The target is a bacterial addiction module toxin of the RelE/StbE family. Its binding site spans a helical region near the amino terminus and an adjoining face of beta strands and loops. The binder is a helical miniprotein of 94 residues.

Target sequence: MHIISIKMLREFWQKHPEAEGVLREWHSVVEHAEFSDFNHVRTMFNSADYVPPYTIFDVGGNNYRLVVIVRYRFKKVFVHKVMTHREYDDWNKLYRKGKG

Starting binder: GVTFEELEKVNDAESFEEMDRREKELQEKYGLTSEEIDDRIEERLLEEEAEYTLAEGPAELKEMGIPNADKIAKEAYETFMKELEELKKKMENQ

This is the structural model for those sequences.
């Protein structure tokens, strides 16, 4: 997959140095993968979730969340947000409330 | 101002070291901070994703077998446009 805004990953681990290794690993795995659909994503990332229009990845055990947009036709992944688990829980509550 | 091709070149770097060098070139050329570069990248990406969702979103979702594709694509478009508006407001206050 072509990952757009790897700068977002670097900006996050500059604030959270302990996240660098797991974010670099996520980047390496996804960069070399060719996902065909969300089911394919789930085979490699068992805890991935689909919250339209976003795909959510758990990294670093359960410490970090990547909120991304995946375009399977173009093999493209847009990194929209990188958050701690706590930040994601707050974001997810607001996001679901705003939709509902 | 900074072009989409220049911003993509930063993201397409083979290493984070090369990314930093390319970003620094854009910062110097356009008088931008690192945060302003991030905002320009996100703005362009949100514009493209909104445009794609409007034009191709329903067909892509139908191909994936997702029910209510037209409604979901419309809601996705509105989400991207709301985030784009919020980002543009942030950028105006810089």
């Amino acid at each position: 997959m072509h990952i757009i805004s790897i700068k977002m990953l670097r900006e996050f681990w500059q604030k959270h140095p302990e996240a660098e290794g797991v974010l670099r690993e996520w980047h390496s795995v996804v960069e070399h993968a060719e996902f065909s659909d969300f089911n394919h994503v789930r085979t490699m990332f068992n805890s991935a979730d689909y919250v339209p229009p976003y795909t959510i990845f758990d990294v670093g055990g359960n410490n970090y969340r990547l909120v991304v947009i995946v375009r399977y036709r173009f093999k493209k992944v847009f990194v929209h947000k990188v958050m701690t688990h706590r930040e994601y829980d707050d974001w997810n509550k607001l996001y679901r409330k705003g939709k509902g | 101002g900074v072009t989409f091709e220049e911003l993509e070149k930063v993201n397409d770097a083979e290493s984070f070291e090369e990314m930093d060098r390319r970003e620094k070139e854009l910062q110097e050329k356009y008088g931008l901070t690192s945060e302003e570069i991030d905002d320009r990248i996100e703005e362009r990406l949100l514009e493209e994703e909104a445009e794609y969702t409007l034009a191709e979103g329903p067909a892509e979702l139908k191909e994936m077998g997702i029910p209510n594709a037209d409604k979901i694509a419309k809601e996705a478009y509105e989400t991207f446009m709301k985030e784009l508006e919020e980002l543009k407001k942030k950028m105006e206050n810089q």

All structures and outcomes here are computed, and none has been confirmed by experiment. Each candidate is made from the best design so far, the incumbent, and compared with it.

The first candidate carries E83N. In the binder's fourth helix, Glu83 hydrogen-bonds to the target's Tyr54 and His80. The predicted result is probably no real difference in affinity. The shorter asparagine only grazes those two residues, which suggests that the hydrogen bonds contribute little. The starting design remains the incumbent.

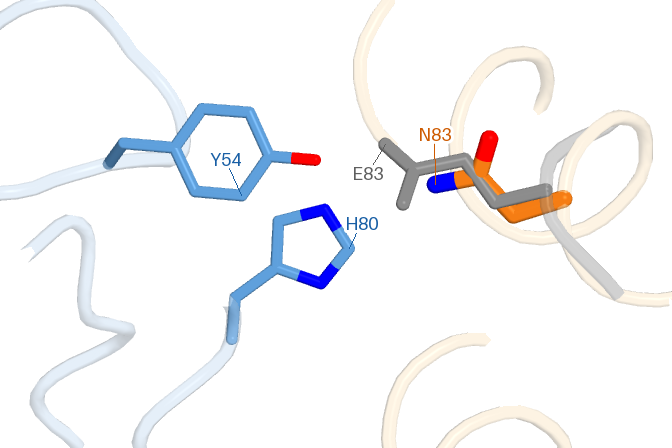
E83N beside the target's Tyr54 and His80, with the old side chain in gray, the new one in orange and target residues in blue. Each close-up shows one of several predicted models, with close polar atoms joined by dashes; the text follows the consensus of the predictions, so the two can differ.

N11D alters the binder's first helix, where Asn11 rests against the target's Ile4. Predicted affinity stays about the same. Aspartate keeps that contact and adds a hydrogen bond to the target's Ser5, perhaps gaining no more than it costs to draw a charge away from water. The mutation is set aside.

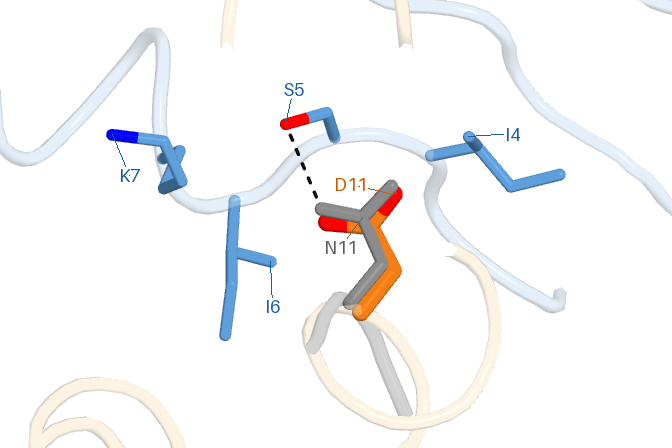
N11D with the target's Ile4, Ser5, Ile6 and Lys7.

E23D shortens an acid in the binder's second helix that forms salt bridges with the target's Lys7 and Arg10. The mutation is predicted to benefit binding. Aspartate gives up Arg10 but stays against Lys7 and paired with its charge. Farther away, binder Thr79 gains contact with the target's Pro53 and Tyr95, while two hydrogen bonds elsewhere lapse. A shift in overall fit may be responsible, since the local contacts alone do not explain the gain. This candidate becomes the incumbent.

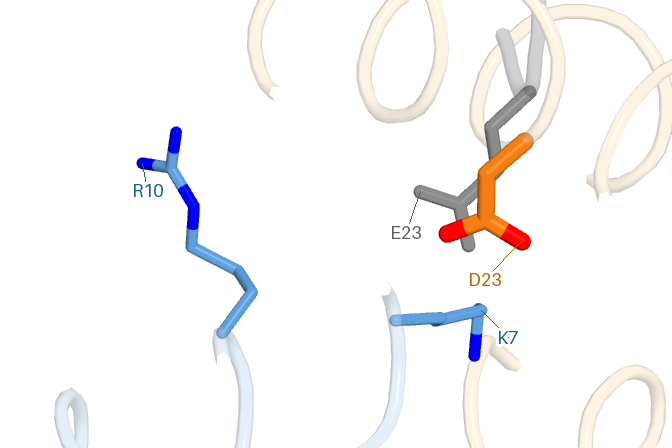
E23D with the target's Lys7 and Arg10.

L46N replaces a leucine in the binder's third helix that has no lasting contact with the target. Applied to the incumbent, it is neutral for modelled binding. Asparagine finds no steady partner either, so polarity here probably matters little to the interface. Leucine stays.

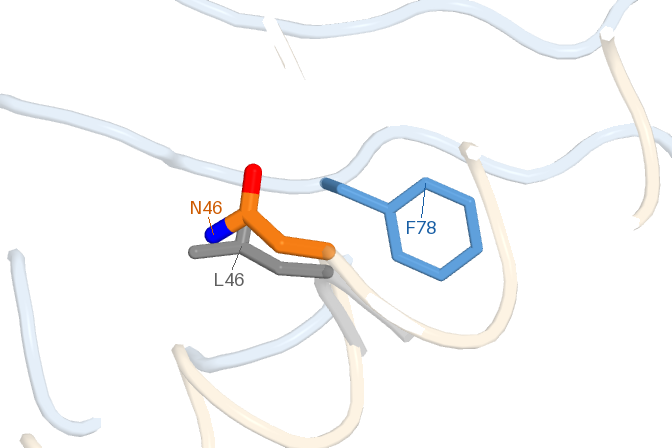
L46N near the target's Phe78.

K82R exchanges one basic residue for another in the binder's fourth helix, where Lys82 just brushes the target's Gly98. The variant is expected to roughly equal the incumbent in binding. Arginine also brushes the target's Lys99, but such glancing contacts seem to offer little, and lysine is retained.

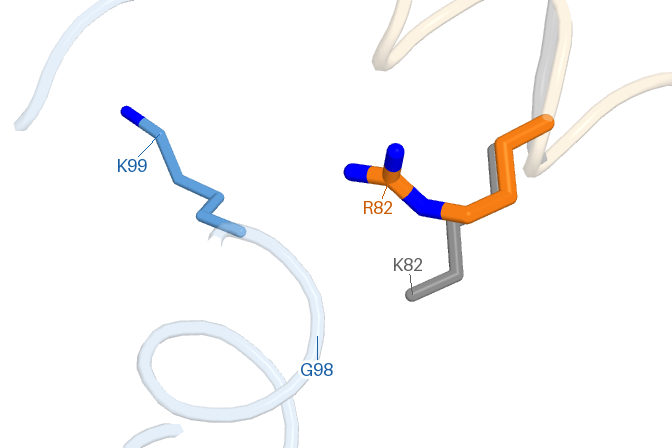
K82R with the target's Gly98 and Lys99.

E42P falls within the binder's third helix, where Glu42 hydrogen-bonds to the target's His80. According to the prediction, the variant binds far worse than the incumbent. It cannot be placed on the target with confidence, so its contacts are unknown. Proline lacks the amide hydrogen that a helix needs and probably distorts this long segment. The candidate is dropped.

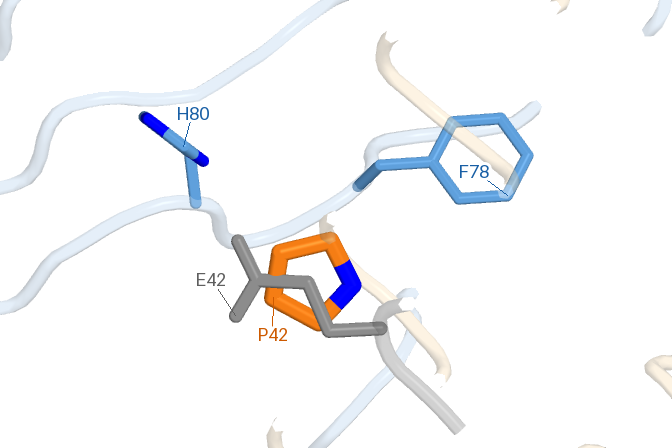
E42P with the target's Phe78 and His80.

M19H changes a methionine in the binder's second helix that lies against the target's Ile6, Lys7 and Arg10. The computed outcome is a probable loss in affinity. Histidine keeps the first two contacts but loses Arg10. A rigid, polar ring likely follows the nonpolar stems of these side chains less well than flexible methionine, which is kept.

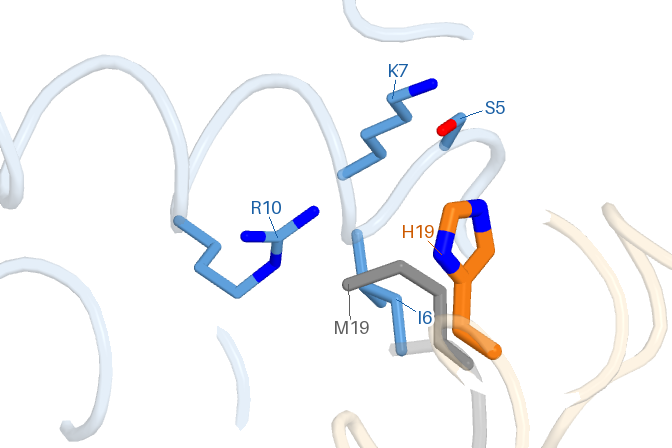
M19H with the target's Ile6, Lys7 and Arg10.

I66V trims a binder loop residue that, in the incumbent, lightly touches the target's Tyr50. Predicted affinity is essentially unchanged. Valine makes the same faint contact, so the missing carbon appears to have buried little surface. The incumbent stands.

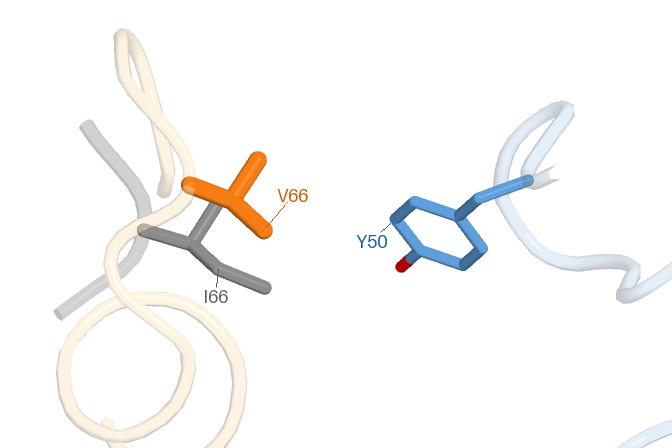
I66V beside the target's Tyr50.

N11S returns to binder Asn11 and its contact with the target's Ile4. Applied to this binder, the mutation is predicted to be beneficial. Serine merely skims the target's Ile3, Ile4 and Ser5, but other contacts appear: binder Val10 meets target Lys7, binder Ile66 settles against target Tyr50, and binder Glu83 regains its hydrogen bond to target His80. A smaller side chain may let the binder seat more closely, which the asparagine-sized aspartate would not do. The incumbent now carries E23D+N11S.

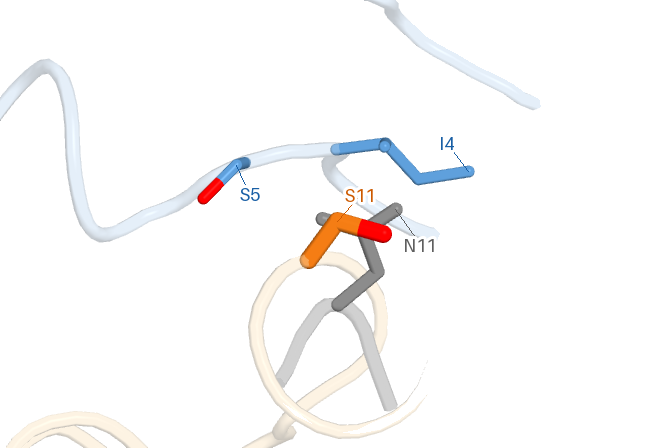
N11S with the target's Ile4 and Ser5.

E83Q removes the charge from binder Glu83, which now leans on the target's His80 and hydrogen-bonds to both it and Tyr54. The mutation is computed to be binding-neutral. Glutamine preserves both hydrogen bonds, although binder Glu42 loses its own to His80. Together with E83N, this suggests that position 83 needs neither its charge nor its full length. Glutamate stays.

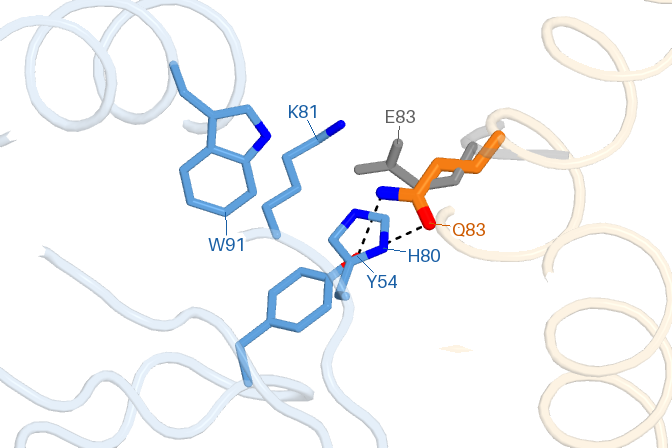
E83Q with the target's Tyr54, His80, Lys81 and Trp91.

F16G removes a ring from the binder's second helix that nestles among the target's Ile6, Leu9, Trp13 and His27. The variant is expected to fall far short of the incumbent in binding. Glycine retains only a trace of contact with target Arg10, and binder Met19 and Ser34 each lose an interaction. The likely cause is an emptied hydrophobic pocket, perhaps compounded by glycine's weak preference for helices. The candidate is discarded.

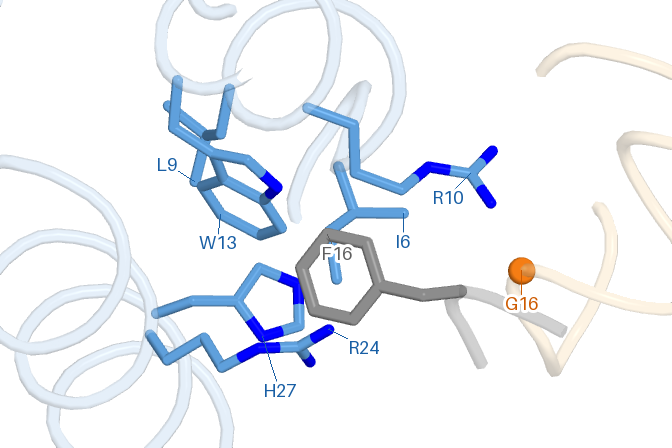
F16G with the target's Ile6, Leu9, Arg10, Trp13 and His27.

E60W replaces an acid in the binder's third helix that forms a salt bridge with the target's Arg71. The prediction has this variant binding much worse than the incumbent. Tryptophan lies against the target's Tyr72 instead, and binder Thr53 also loses its hydrogen bond to Arg71. An aromatic contact apparently cannot replace the charge pairing on this basic patch, so glutamate is retained.

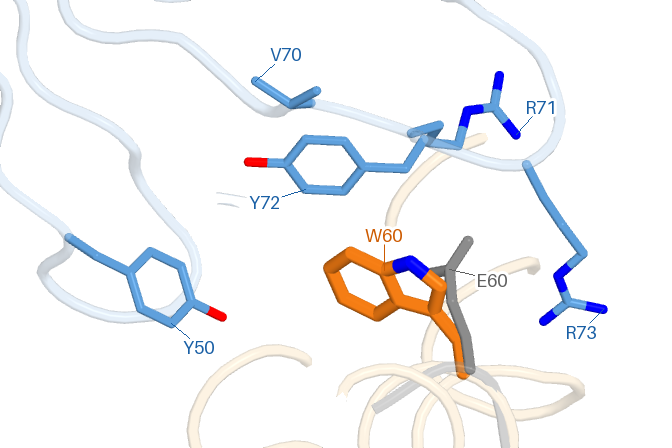
E60W with the target's Arg71, Tyr72 and Arg73.

D38S alters a residue of the binder's third helix with mixed surroundings: Asp38 forms a salt bridge with the target's Lys7 but sits close to the like charge of its Glu11. The modelled result is a probable gain in affinity. Serine hydrogen-bonds to both, while binder Ser34 releases Glu11. A neutral hydroxyl can donate and accept hydrogen bonds, so it plausibly serves both charges without repelling either. The incumbent becomes E23D+N11S+D38S.

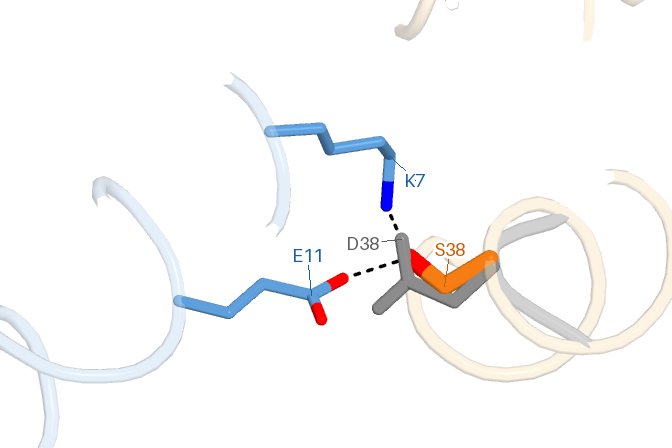
D38S with the target's Lys7 and Glu11.

T79V swaps a hydroxyl for a methyl group in the binder's fourth helix, where Thr79 rests on the target's Pro53 and Tyr54. Predicted affinity holds about level. Valine keeps both contacts and adds the target's Tyr95, suggesting that the shared branched shape matters more than polarity. The mutation is not carried forward.

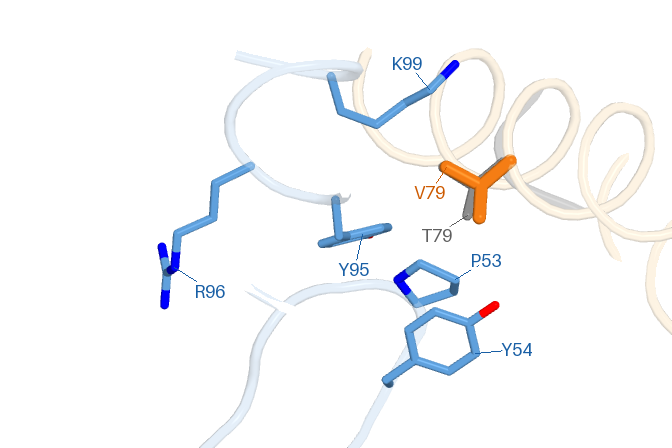
T79V with the target's Pro53, Tyr54 and Tyr95.

F16Q puts a polar side chain in place of binder Phe16, which here contacts the target's Ile6, Leu9, Arg10, Trp13 and His27. It is predicted to be strongly detrimental to binding. Glutamine holds only Ile6, and the distant binder residues Tyr52 and Glu63 lose polar links to target Arg73. Since glutamine suits a helix well, both substitutions here point to the missing ring as the main problem. Phenylalanine stays.

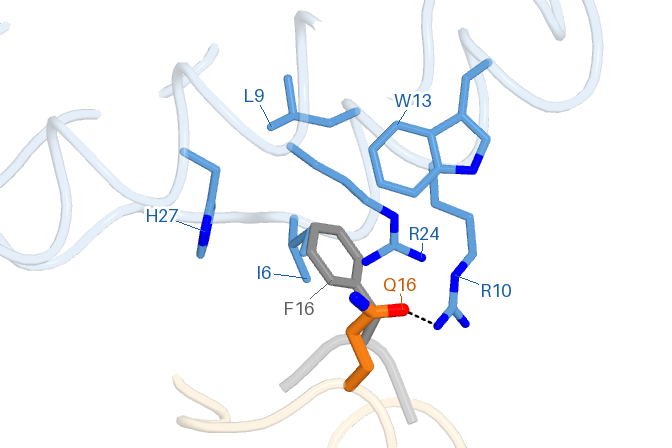
F16Q with the target's Ile6, Leu9, Arg10, Trp13 and His27.

I41W enlarges a residue in the binder's third helix that only grazes the target's Lys7. Applied to the incumbent, it disfavors binding in the model. Tryptophan reaches the target's Ile4, and the binder's fourth helix gains contacts near the target's carboxyl terminus. However, binder Phe16 loses target Leu9 and His27, and binder Val10 loses target Lys7. The added bulk may lever the binder partly out of the hydrophobic pocket. The candidate is rejected.

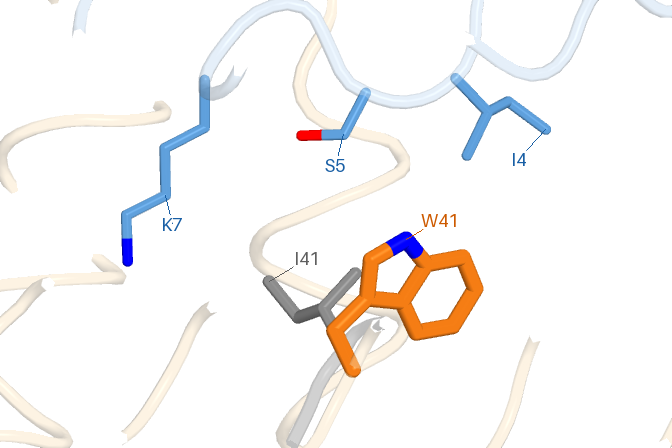
I41W with the target's Ile4, Ser5 and Lys7.

T53W changes a threonine in the binder's third helix that hydrogen-bonds to the target's Arg71. The variant is expected to bind far less well than the incumbent. Tryptophan makes no stable contact, binder Glu60 loses its salt bridge to Arg71, and binder Tyr52 disengages from the target's Arg73 and Phe74. The large ring probably disrupts this whole cluster, and threonine is kept.

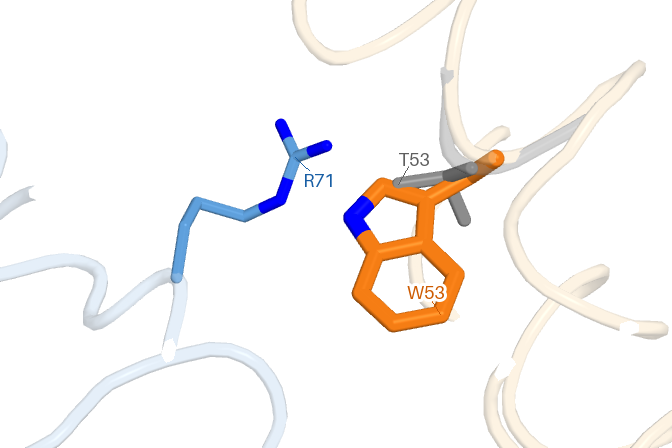
T53W beside the target's Arg71.

E49D shortens another acid in that helix. Binder Glu49 lies across the target's Ile69 and Phe78 and forms a salt bridge with its Arg71. According to the prediction, the variant binds much as the incumbent does. Aspartate hardly reaches the target, and binder Glu42, Thr53 and Glu56 each lose a polar link. New contacts from binder Asp12 to target His2 and from binder Phe80 to target His80 may compensate. The tolerance also suggests that E42P and T53W cost more than a single hydrogen bond apiece. The incumbent is unchanged.

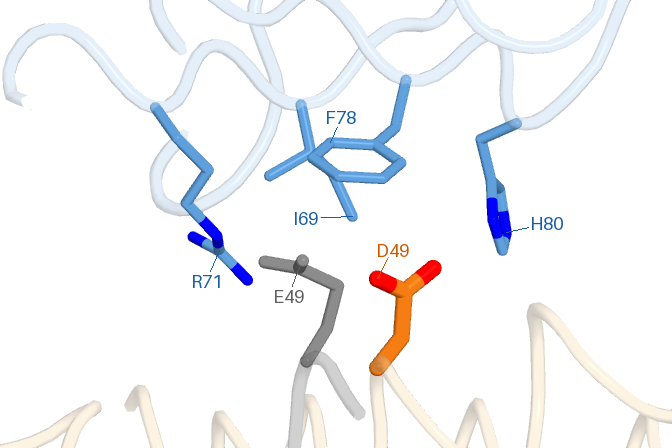
E49D with the target's Ile69, Arg71, Phe78 and His80.

The best design overall is E23D+N11S+D38S. It is predicted to bind far better than the starting design, and its interface is modelled with confidence.

Final binder: GVTFEELEKVSDAESFEEMDRRDKELQEKYGLTSEEISDRIEERLLEEEAEYTLAEGPAELKEMGIPNADKIAKEAYETFMKELEELKKKMENQ

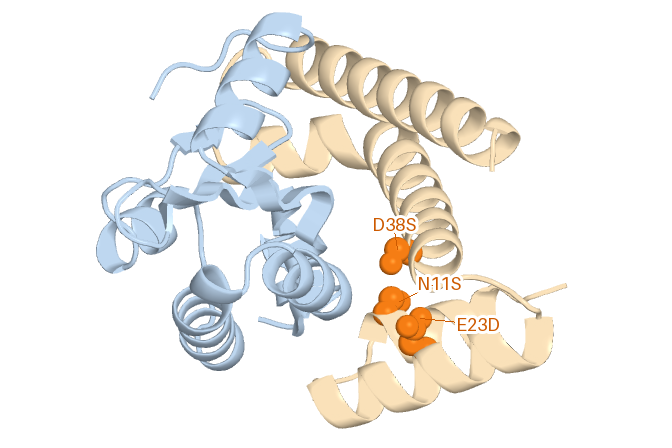
The final complex, with the target in pale blue, the binder in pale orange and side chains that differ from the start as orange spheres.

Against this target, the predictions favor an aromatic ring at binder position 16, filling the pocket around the target's Ile6, Leu9, Trp13 and His27, with flexible, nonpolar Met19 beside it. Around the target's Ser5, Lys7 and Glu11 they favor short side chains on the binder: serine at 11, aspartate at 23 and a neutral hydroxyl at 38. The target's Arg71 is best met by binder Glu60, with compact Thr53 nearby. Binder positions 46, 49, 66, 79, 82 and 83 tolerate the substitutions tried. The predictions argue against losing the ring at 16, placing proline at 42, or introducing tryptophan at 41, 53 or 60.